Researcher: The surface this nanobody covers spans a short helix, nearby strands and loops on a putative aspartyl protease from Armatimonas, possibly one domain of it.

The target sequence is MTALRLESGLLFVSLKLRFAGREEMVYGALLDTGSASTVITAHVADRLGIEPASTDSLRRLQGIGGAEWVYTKQIESLQVGLLFLNLPEIEVSGSDYGFGIEAILGTDFLLSVGAVLDLRNLTISAL

The starting nanobody is DVQLQASGGGSVQAGGSLRLSCVASQNIASFLFVGWYRQVPGSQRERVALIFVEFIIYAGSVEGRFTISRDNAKNSIYLQMNNLKPEDSAVYYCRAFSGSSYWGQGTQVTVSS

Predicted structure:
């Protein structure tokens, strides 16, 4: 079980990312079941040495709050507590989300790991 | 298809300034990721500065001394380099990414003590 943090009505979780031998903890990850994809900011990407390459895609995402630009990146791993994905594809956003948000944990991760969200106890786990 | 022409390099004494320019053959407004990189012979190319949409990011070694900017009306990307040090000597390359990476041919910067 891993604790969720409730801050100003938003749910946050800590992510551990690995890329090219670097590892980063991201504490400002918004848990967002309304996002189809997991996204990090350009500053998080910079700390991991992530930049776009010819194998990556530049995409425009359309959301309720408007459009944003991202590029895709395959990383070595993405982890939330004991929940783990090897070689996932994530997105790097050119948008500053504000509110201390450094990443968005989307349903691509949550569905892939079979996540169970307990909003009563503020935890994330797998069955 | 997109060609980038880098210029503005040269020789300067330590503490001096240079401004690098990179002119694109096409309108660069759609290039949401642009940057400057540098390479010393025998080393890997390193990122100096970049713009990705709302973010501007610098290498720690140049932060506070270098400023990246762009002028879409002139199809240009710039690097203002102040308080230059001998370790800044390198070939500087501009880059634009829009599904593919486009690189300038490089411009030499040499900083003498």
């Amino acid at each position: 079980m891993t604790a969720l943090r409730l801050e100003s009505g938003l749910l946050f979780v800590s992510l551990k990312l690995r890329f090219a031998g670097r590892e980063e903890m991201v504490y400002g990850a918004l848990l967002d079941t309304g996002s189809a994809s997991t996204v990090i900011t350009a500053h998080v990407a910079d700390r991991l040495g992530i930049e776009p390459a010819s194998t990556d895609s530049l995409r425009r995402l359309q959301g309720i709050g408007g459009a944003e630009w991202v590029y895709t990146k395959q990383i070595e791993s993405l982890q939330v507590g004991l929940l783990f994905l090897n070689l996932p594809e994530i997105e790097v956003s050119g948008s500053d989300y504000g509110f201390g948000i450094e990443a968005i944990l989307g349903t691509d991760f949550l569905l892939s790991v079979g996540a169970v969200l307990d909003l009563r106890n503020l935890t994330i786990s797998a069955l | 298809d997109v060609q980038l022409q880098a210029s503005g390099g040269g020789s300067v004494q330590a503490g001096g300034s240079l401004r690098l320019s990179c002119v694109a053959s096409q309108n660069i407004a759609s290039f949401l990721f642009v940057g400057w990189y540098r390479q010393v012979p025998g080393s890997q190319r390193e990122r100096v500065a970049l713009i990705f949409v709302e973010f501007i990011i610098y290498a720690g070694s140049v932060e506070g001394r270098f400023t990246i900017s762009r002028d879409n009306a002139k199809n240009s990307i710039y690097l203002q380099m102040n308080n230059l040090k001998p370790e800044d000597s390198a070939v500087y390359y501009c880059r634009a990414f829009s599904g593919s990476s486009y690189w300038g041919q490089g411009t030499q910067v040499t900083v003498s003590s």

Modeller: Every structure and binding verdict here comes from computation, not experiment. Numbering runs sequentially along each chain, without an antibody scheme. Initially, the binder's CDR2 lies across the target's helix at A42–D46 and loop at G94–D96, while CDR1, CDR3 and the framework gather around target E51 and P52.

Researcher: What would you expect from V53L in CDR2?

Modeller: Expect much weaker binding. Binder V53 rests against target G94, and with leucine no reliable pose emerges. The longer side chain may not fit so close to the target backbone.

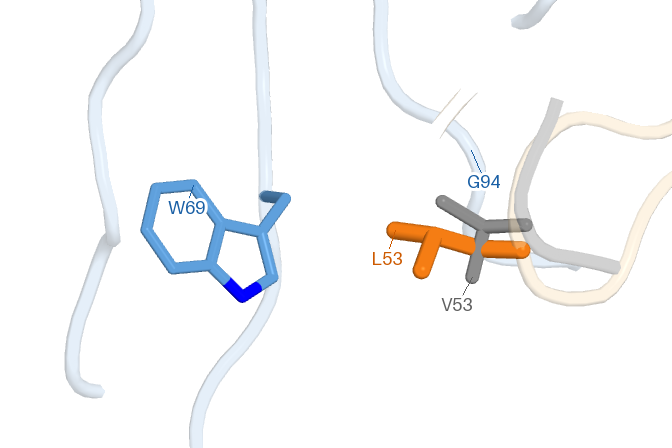
V53L near target W69 and G94, with the old side chain gray, the new one orange and target residues blue. Only one of the repeated predictions is pictured each time, with dashes for its possible hydrogen bonds; the description keeps to bonds found in a majority of the models.

Researcher: Does the F52I variant bind more or less avidly?

Modeller: Far less avidly, by prediction. Binder F52 lies over target Y71 and V92–G94, whereas the variant cannot be placed with confidence. A branched aliphatic group probably cannot replace that broad, flat ring.

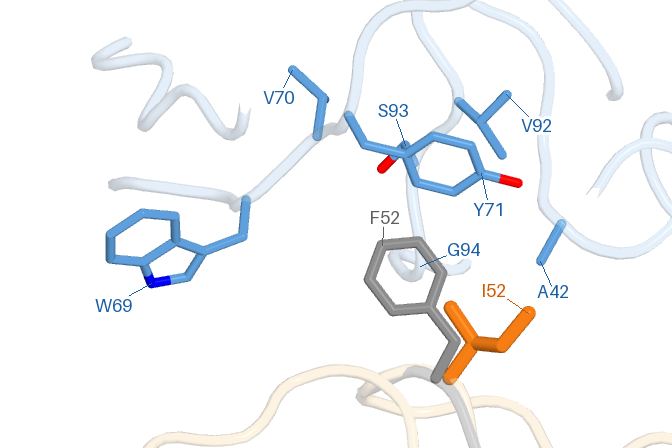
F52I beside target W69–Y71 and V92–G94.

Researcher: With F33Y in CDR1, is the complex more or less stable?

Modeller: More stable in the model. Phenylalanine touches target E51 and P52; tyrosine keeps P52 and exchanges E51 for Y71. Meeting another aromatic ring may help, though the added hydroxyl shows no hydrogen bond. This becomes the parent sequence.

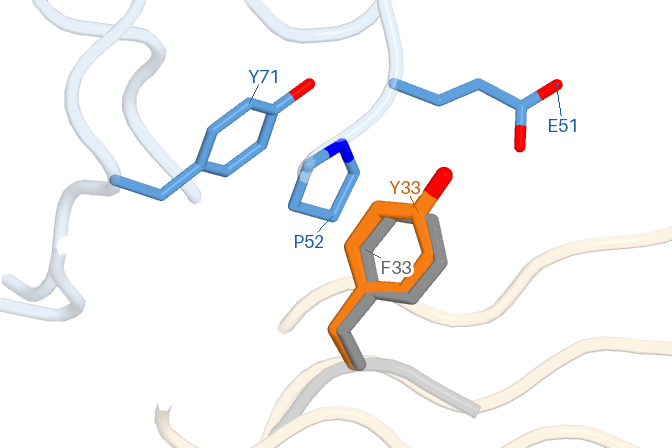
F33Y with target E51, P52 and Y71.

Researcher: What about Y33F together with E54Q?

Modeller: Expect weaker binding. Binder position 33 returns from target Y71 to E51. Q54 keeps the hydrogen bonds to the backbone of target G94 and D96 but loses contact with S95. Since the variant also undoes the previous gain, glutamine cannot be singled out.

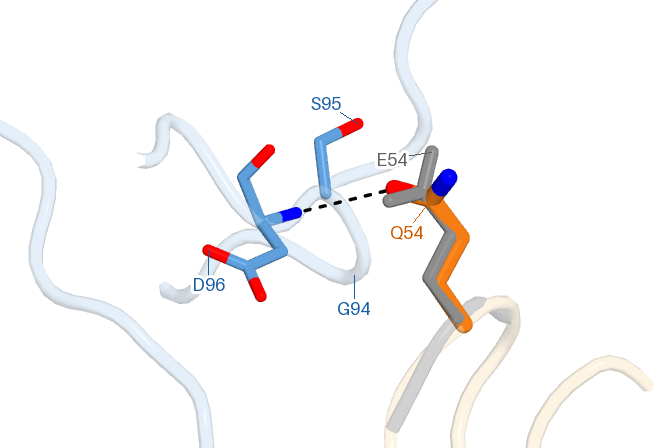
E54Q alongside target G94, S95 and D96.

Researcher: How avidly does a variant with I57G and S98G bind?

Modeller: About as avidly as the parent sequence, the prediction says. Glycine removes binder I57's contacts with target A42, H43 and D46, while position 98 only grazes target L58 either way. Binder F55, already on that helix, now reaches D46 and may compensate. Neither substitution is kept.

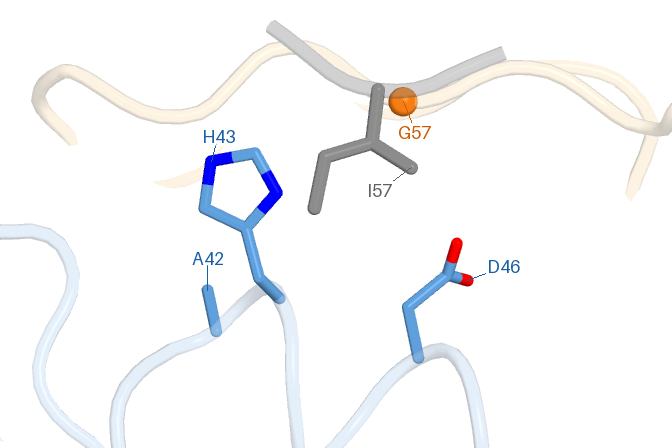
I57G opposite target A42, H43 and D46.

Researcher: What do Y33H and I57Y do to the complex's stability?

Modeller: It is predicted to fall sharply, with no dependable pose. Histidine offers a smaller, more polar ring for target P52 and Y71, and tyrosine may crowd the helix where isoleucine sat. Either could be responsible.

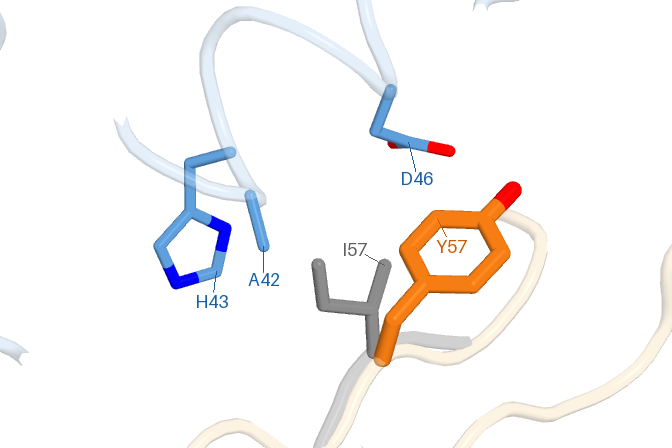
I57Y near target A42, H43 and D46, with the variant laid onto the earlier design's pose.

Researcher: What would you expect from F55S?

Modeller: Expect stronger binding. Binder F55 spreads across target T41–H43 and G94–D96. Serine gives that up but hydrogen-bonds to the backbone of G94, including a main-chain pairing. A small polar residue may let CDR2 settle against the loop's exposed backbone. S55 joins Y33 in the parent sequence.

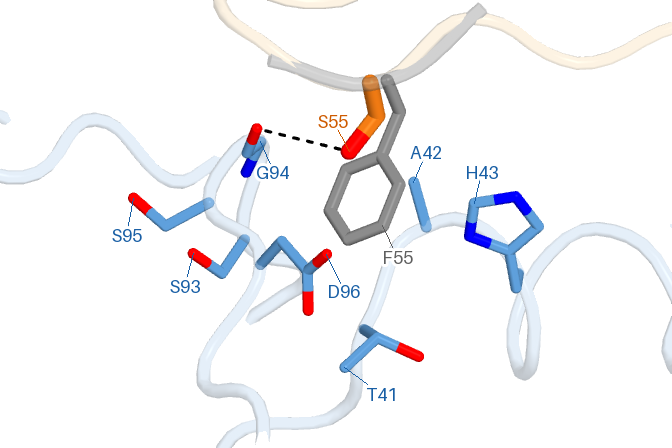
F55S between target T41–H43 and S93–D96.

Researcher: And I57G alone, on this parent sequence: more or less avid?

Modeller: Much less avid, as modelled. The contacts with target A42, H43 and D46 disappear again, but now there is no binder F55 to cover the helix. That plausibly explains the difference from the earlier variant, although that one also carried S98G.

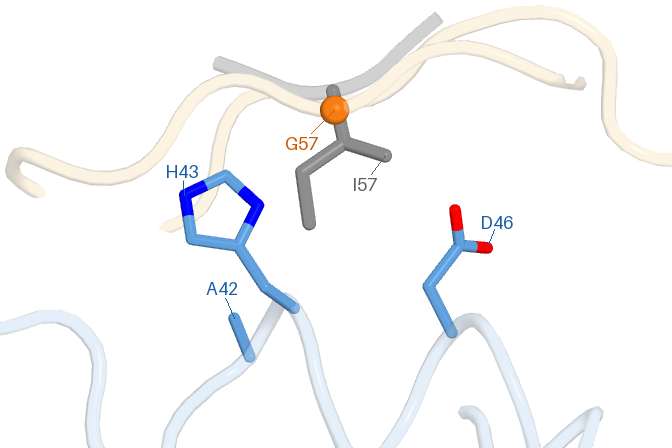
I57G facing target A42, H43 and D46.

Researcher: Is the complex more or less stable with S55G and F97M?

Modeller: Far less stable, computationally. G55 loses serine's hydrogen bonds to target G94. In CDR3, M97 keeps target P52 and trades A53 for D56–L58. Binder Y33 also leaves target Y71, and binder R95 loses its salt bridge to target E51. Both regions change, so the cause cannot be pinned on one substitution.

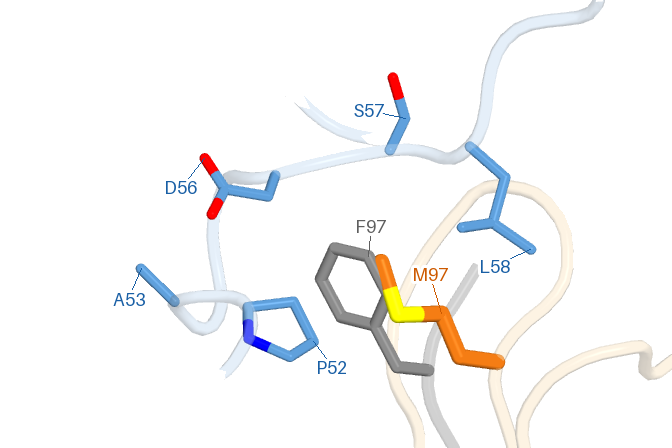
F97M with target P52, A53 and D56–L58.

Researcher: What should I expect from I57F?

Modeller: Expect much weaker binding. The ring still meets target A42 and H43 but not D46, and binder S55 loses its main-chain bond to target G94. Extra bulk at the helix seems to disturb the neighbouring backbone pairing.

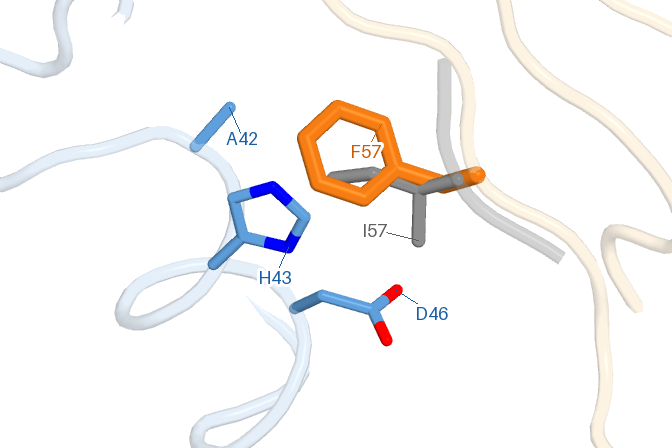
I57F against target A42, H43 and D46.

Researcher: Does L32W bind more or less avidly?

Modeller: Less avidly, according to the prediction. Binder L32 leans on target W69; tryptophan leaves it for P52, L58 and Y71. Those new neighbours apparently do not repay the loss, perhaps because other binder rings already cover them.

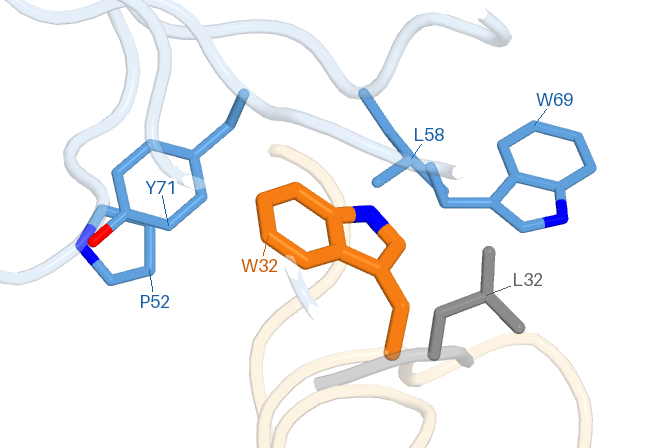
L32W among target P52, L58, W69 and Y71.

Researcher: How stable is the complex with E54L and I57L?

Modeller: Less stable, in the model. L54 keeps the main-chain bond to target G94, and L57 touches the same helix residues as isoleucine. The contacts do not explain the decline, and neither substitution appears alone.

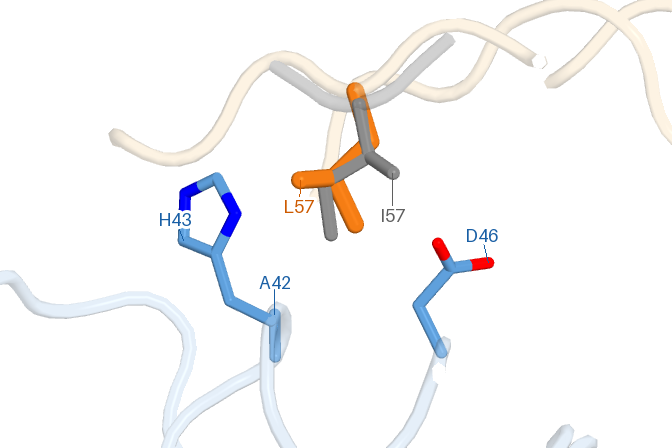
I57L beside target A42, H43 and D46.

Researcher: What would you expect from F52L with E54T?

Modeller: Expect far weaker binding. In this parent sequence, binder F52 reaches target L58, V70, Y71 and V92–G94; leucine retains only Y71, S93 and G94. T54 still hydrogen-bonds to G94, but the main-chain pairing is gone, and binder Y33 slips off target Y71. This fits a need for a ring at 52, though threonine may contribute.

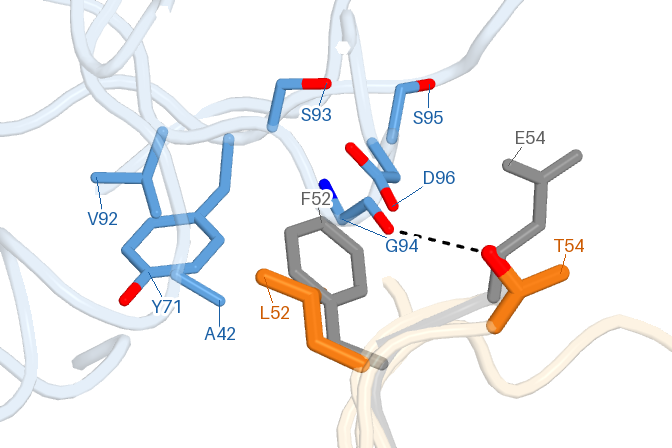
F52L and E54T near target Y71 and V92–D96.

Researcher: Is Y33F on its own more or less avid?

Modeller: About equally avid, by prediction. The ring again swaps target Y71 for E51 and keeps P52, while binder F97 picks up target L58. Tyrosine's earlier advantage therefore seems to depend on context, since position 55 is now serine. Y33 stays.

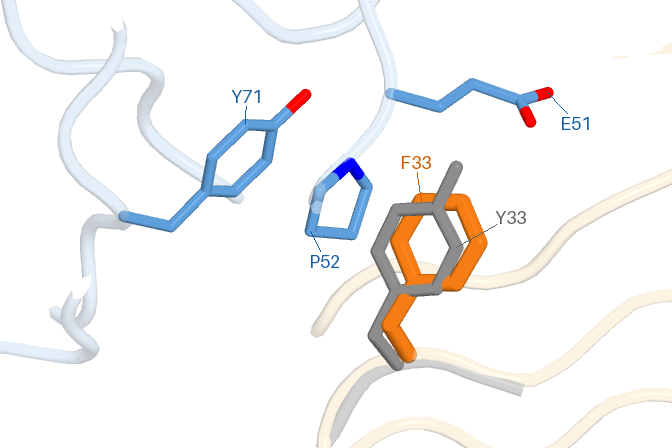
Y33F next to target E51, P52 and Y71.

Researcher: Would F52W and S55Y make the complex more or less stable?

Modeller: Its computed stability is about the same. W52 covers much of phenylalanine's patch, exchanging target V92 for W69 and hydrogen-bonding to the S93 backbone. Y55 gives up the G94 bonds but lies along target A42, H43 and G94–D96, bonding to the S95 backbone. Gains and losses may cancel, and the parent sequence is unchanged.

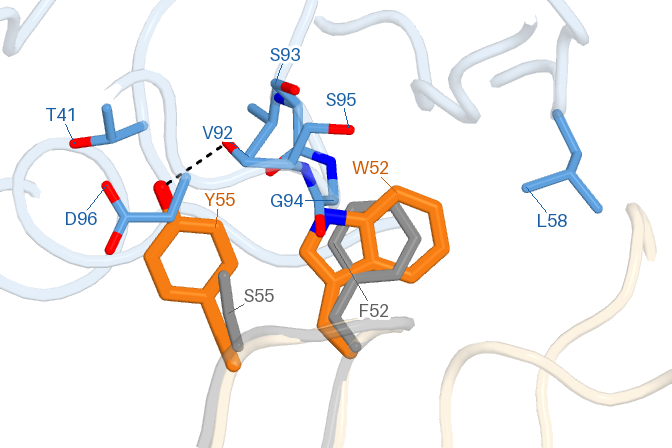
F52W and S55Y with target T41, L58 and V92–D96.

Researcher: What would you expect from F97W with S98G?

Modeller: Expect stronger binding. Binder F97 touches target P52 and A53. Tryptophan keeps P52, extends to D56, L58 and Y71, and hydrogen-bonds to the A53 backbone, plausibly through its indole NH. G98 merely brushes target L58, which binder L32 now contacts too. Glycine might give the larger ring room, but their contributions are not separated. Both enter the parent sequence.

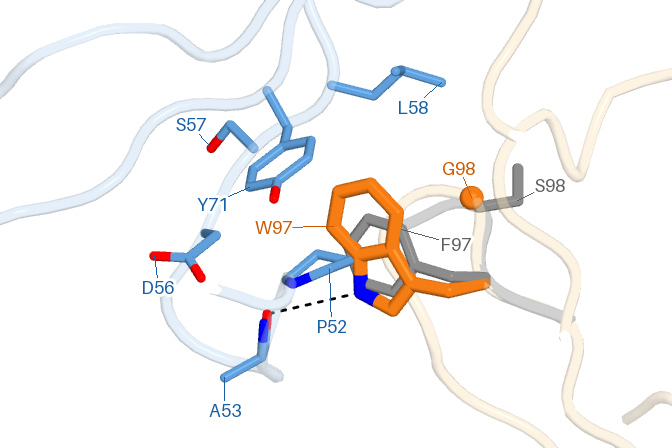
F97W and S98G near target P52, A53, D56–L58 and Y71.

Researcher: Does the Y33Q variant bind more or less avidly?

Modeller: Far less avidly, as predicted. Glutamine keeps target P52 but loses Y71, while binder F52 leaves target L58 and binder W97 leaves target D56. Phenylalanine also misses Y71 and was tolerated on an earlier parent sequence, so the ring itself probably matters, perhaps by supporting its aromatic neighbours.

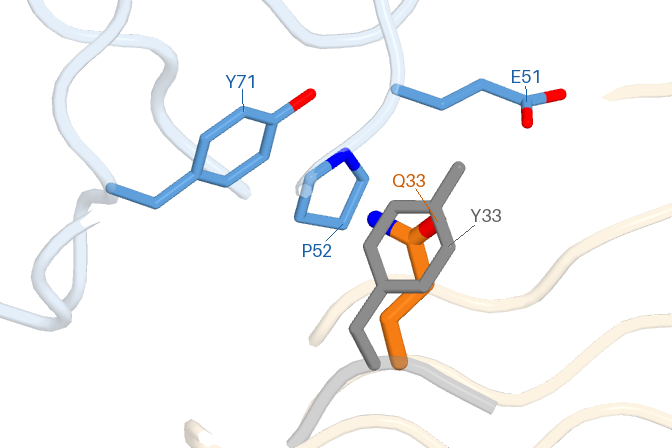
Y33Q beside target E51, P52 and Y71.

Researcher: And the stability of the complex with I56V?

Modeller: About equal in the model. Either side chain only skims target H43, so removing a methyl group probably changes little. I56 stays.

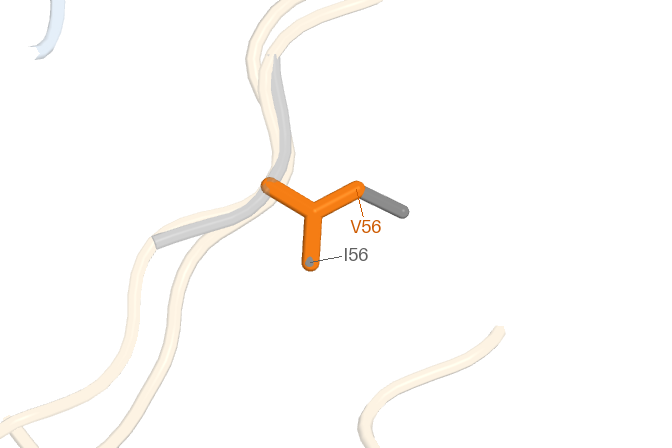
I56V, with no target residue close enough to be drawn.

Researcher: Which design comes out best overall?

Modeller: The one carrying F33Y, F55S, F97W and S98G, which has a confidently modelled interface and is predicted to bind far better than the start.

Its sequence is DVQLQASGGGSVQAGGSLRLSCVASQNIASFLYVGWYRQVPGSQRERVALIFVESIIYAGSVEGRFTISRDNAKNSIYLQMNNLKPEDSAVYYCRAWGGSSYWGQGTQVTVSS

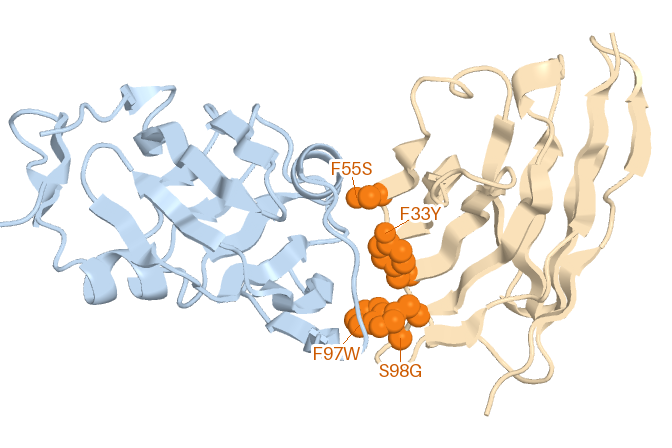
The final complex, with the target pale blue, the binder pale orange and side chains that differ from the start as orange spheres.

Researcher: So what does this target want from a binder?

Modeller: The predictions favor aromatic cover over the target's P52, L58 and Y71 patch: tyrosine or phenylalanine at binder 33, phenylalanine or perhaps tryptophan at 52, and tryptophan at 97 paired with G98. Beside these, binder L32 and V53 suit target W69.

They also favor backbone hydrogen bonds to target G94 from binder E54 and a small, polar S55, with I57 against the helix, especially once F55 is gone. Binder R47 and R95 form salt bridges to target D46 and E51, and binder Y37 hydrogen-bonds to E51, though none of these positions was varied.

The predictions argue against enlarging 32 or 53, losing the ring at 33 or 52, and putting an aromatic residue at 57, or glycine there alongside S55.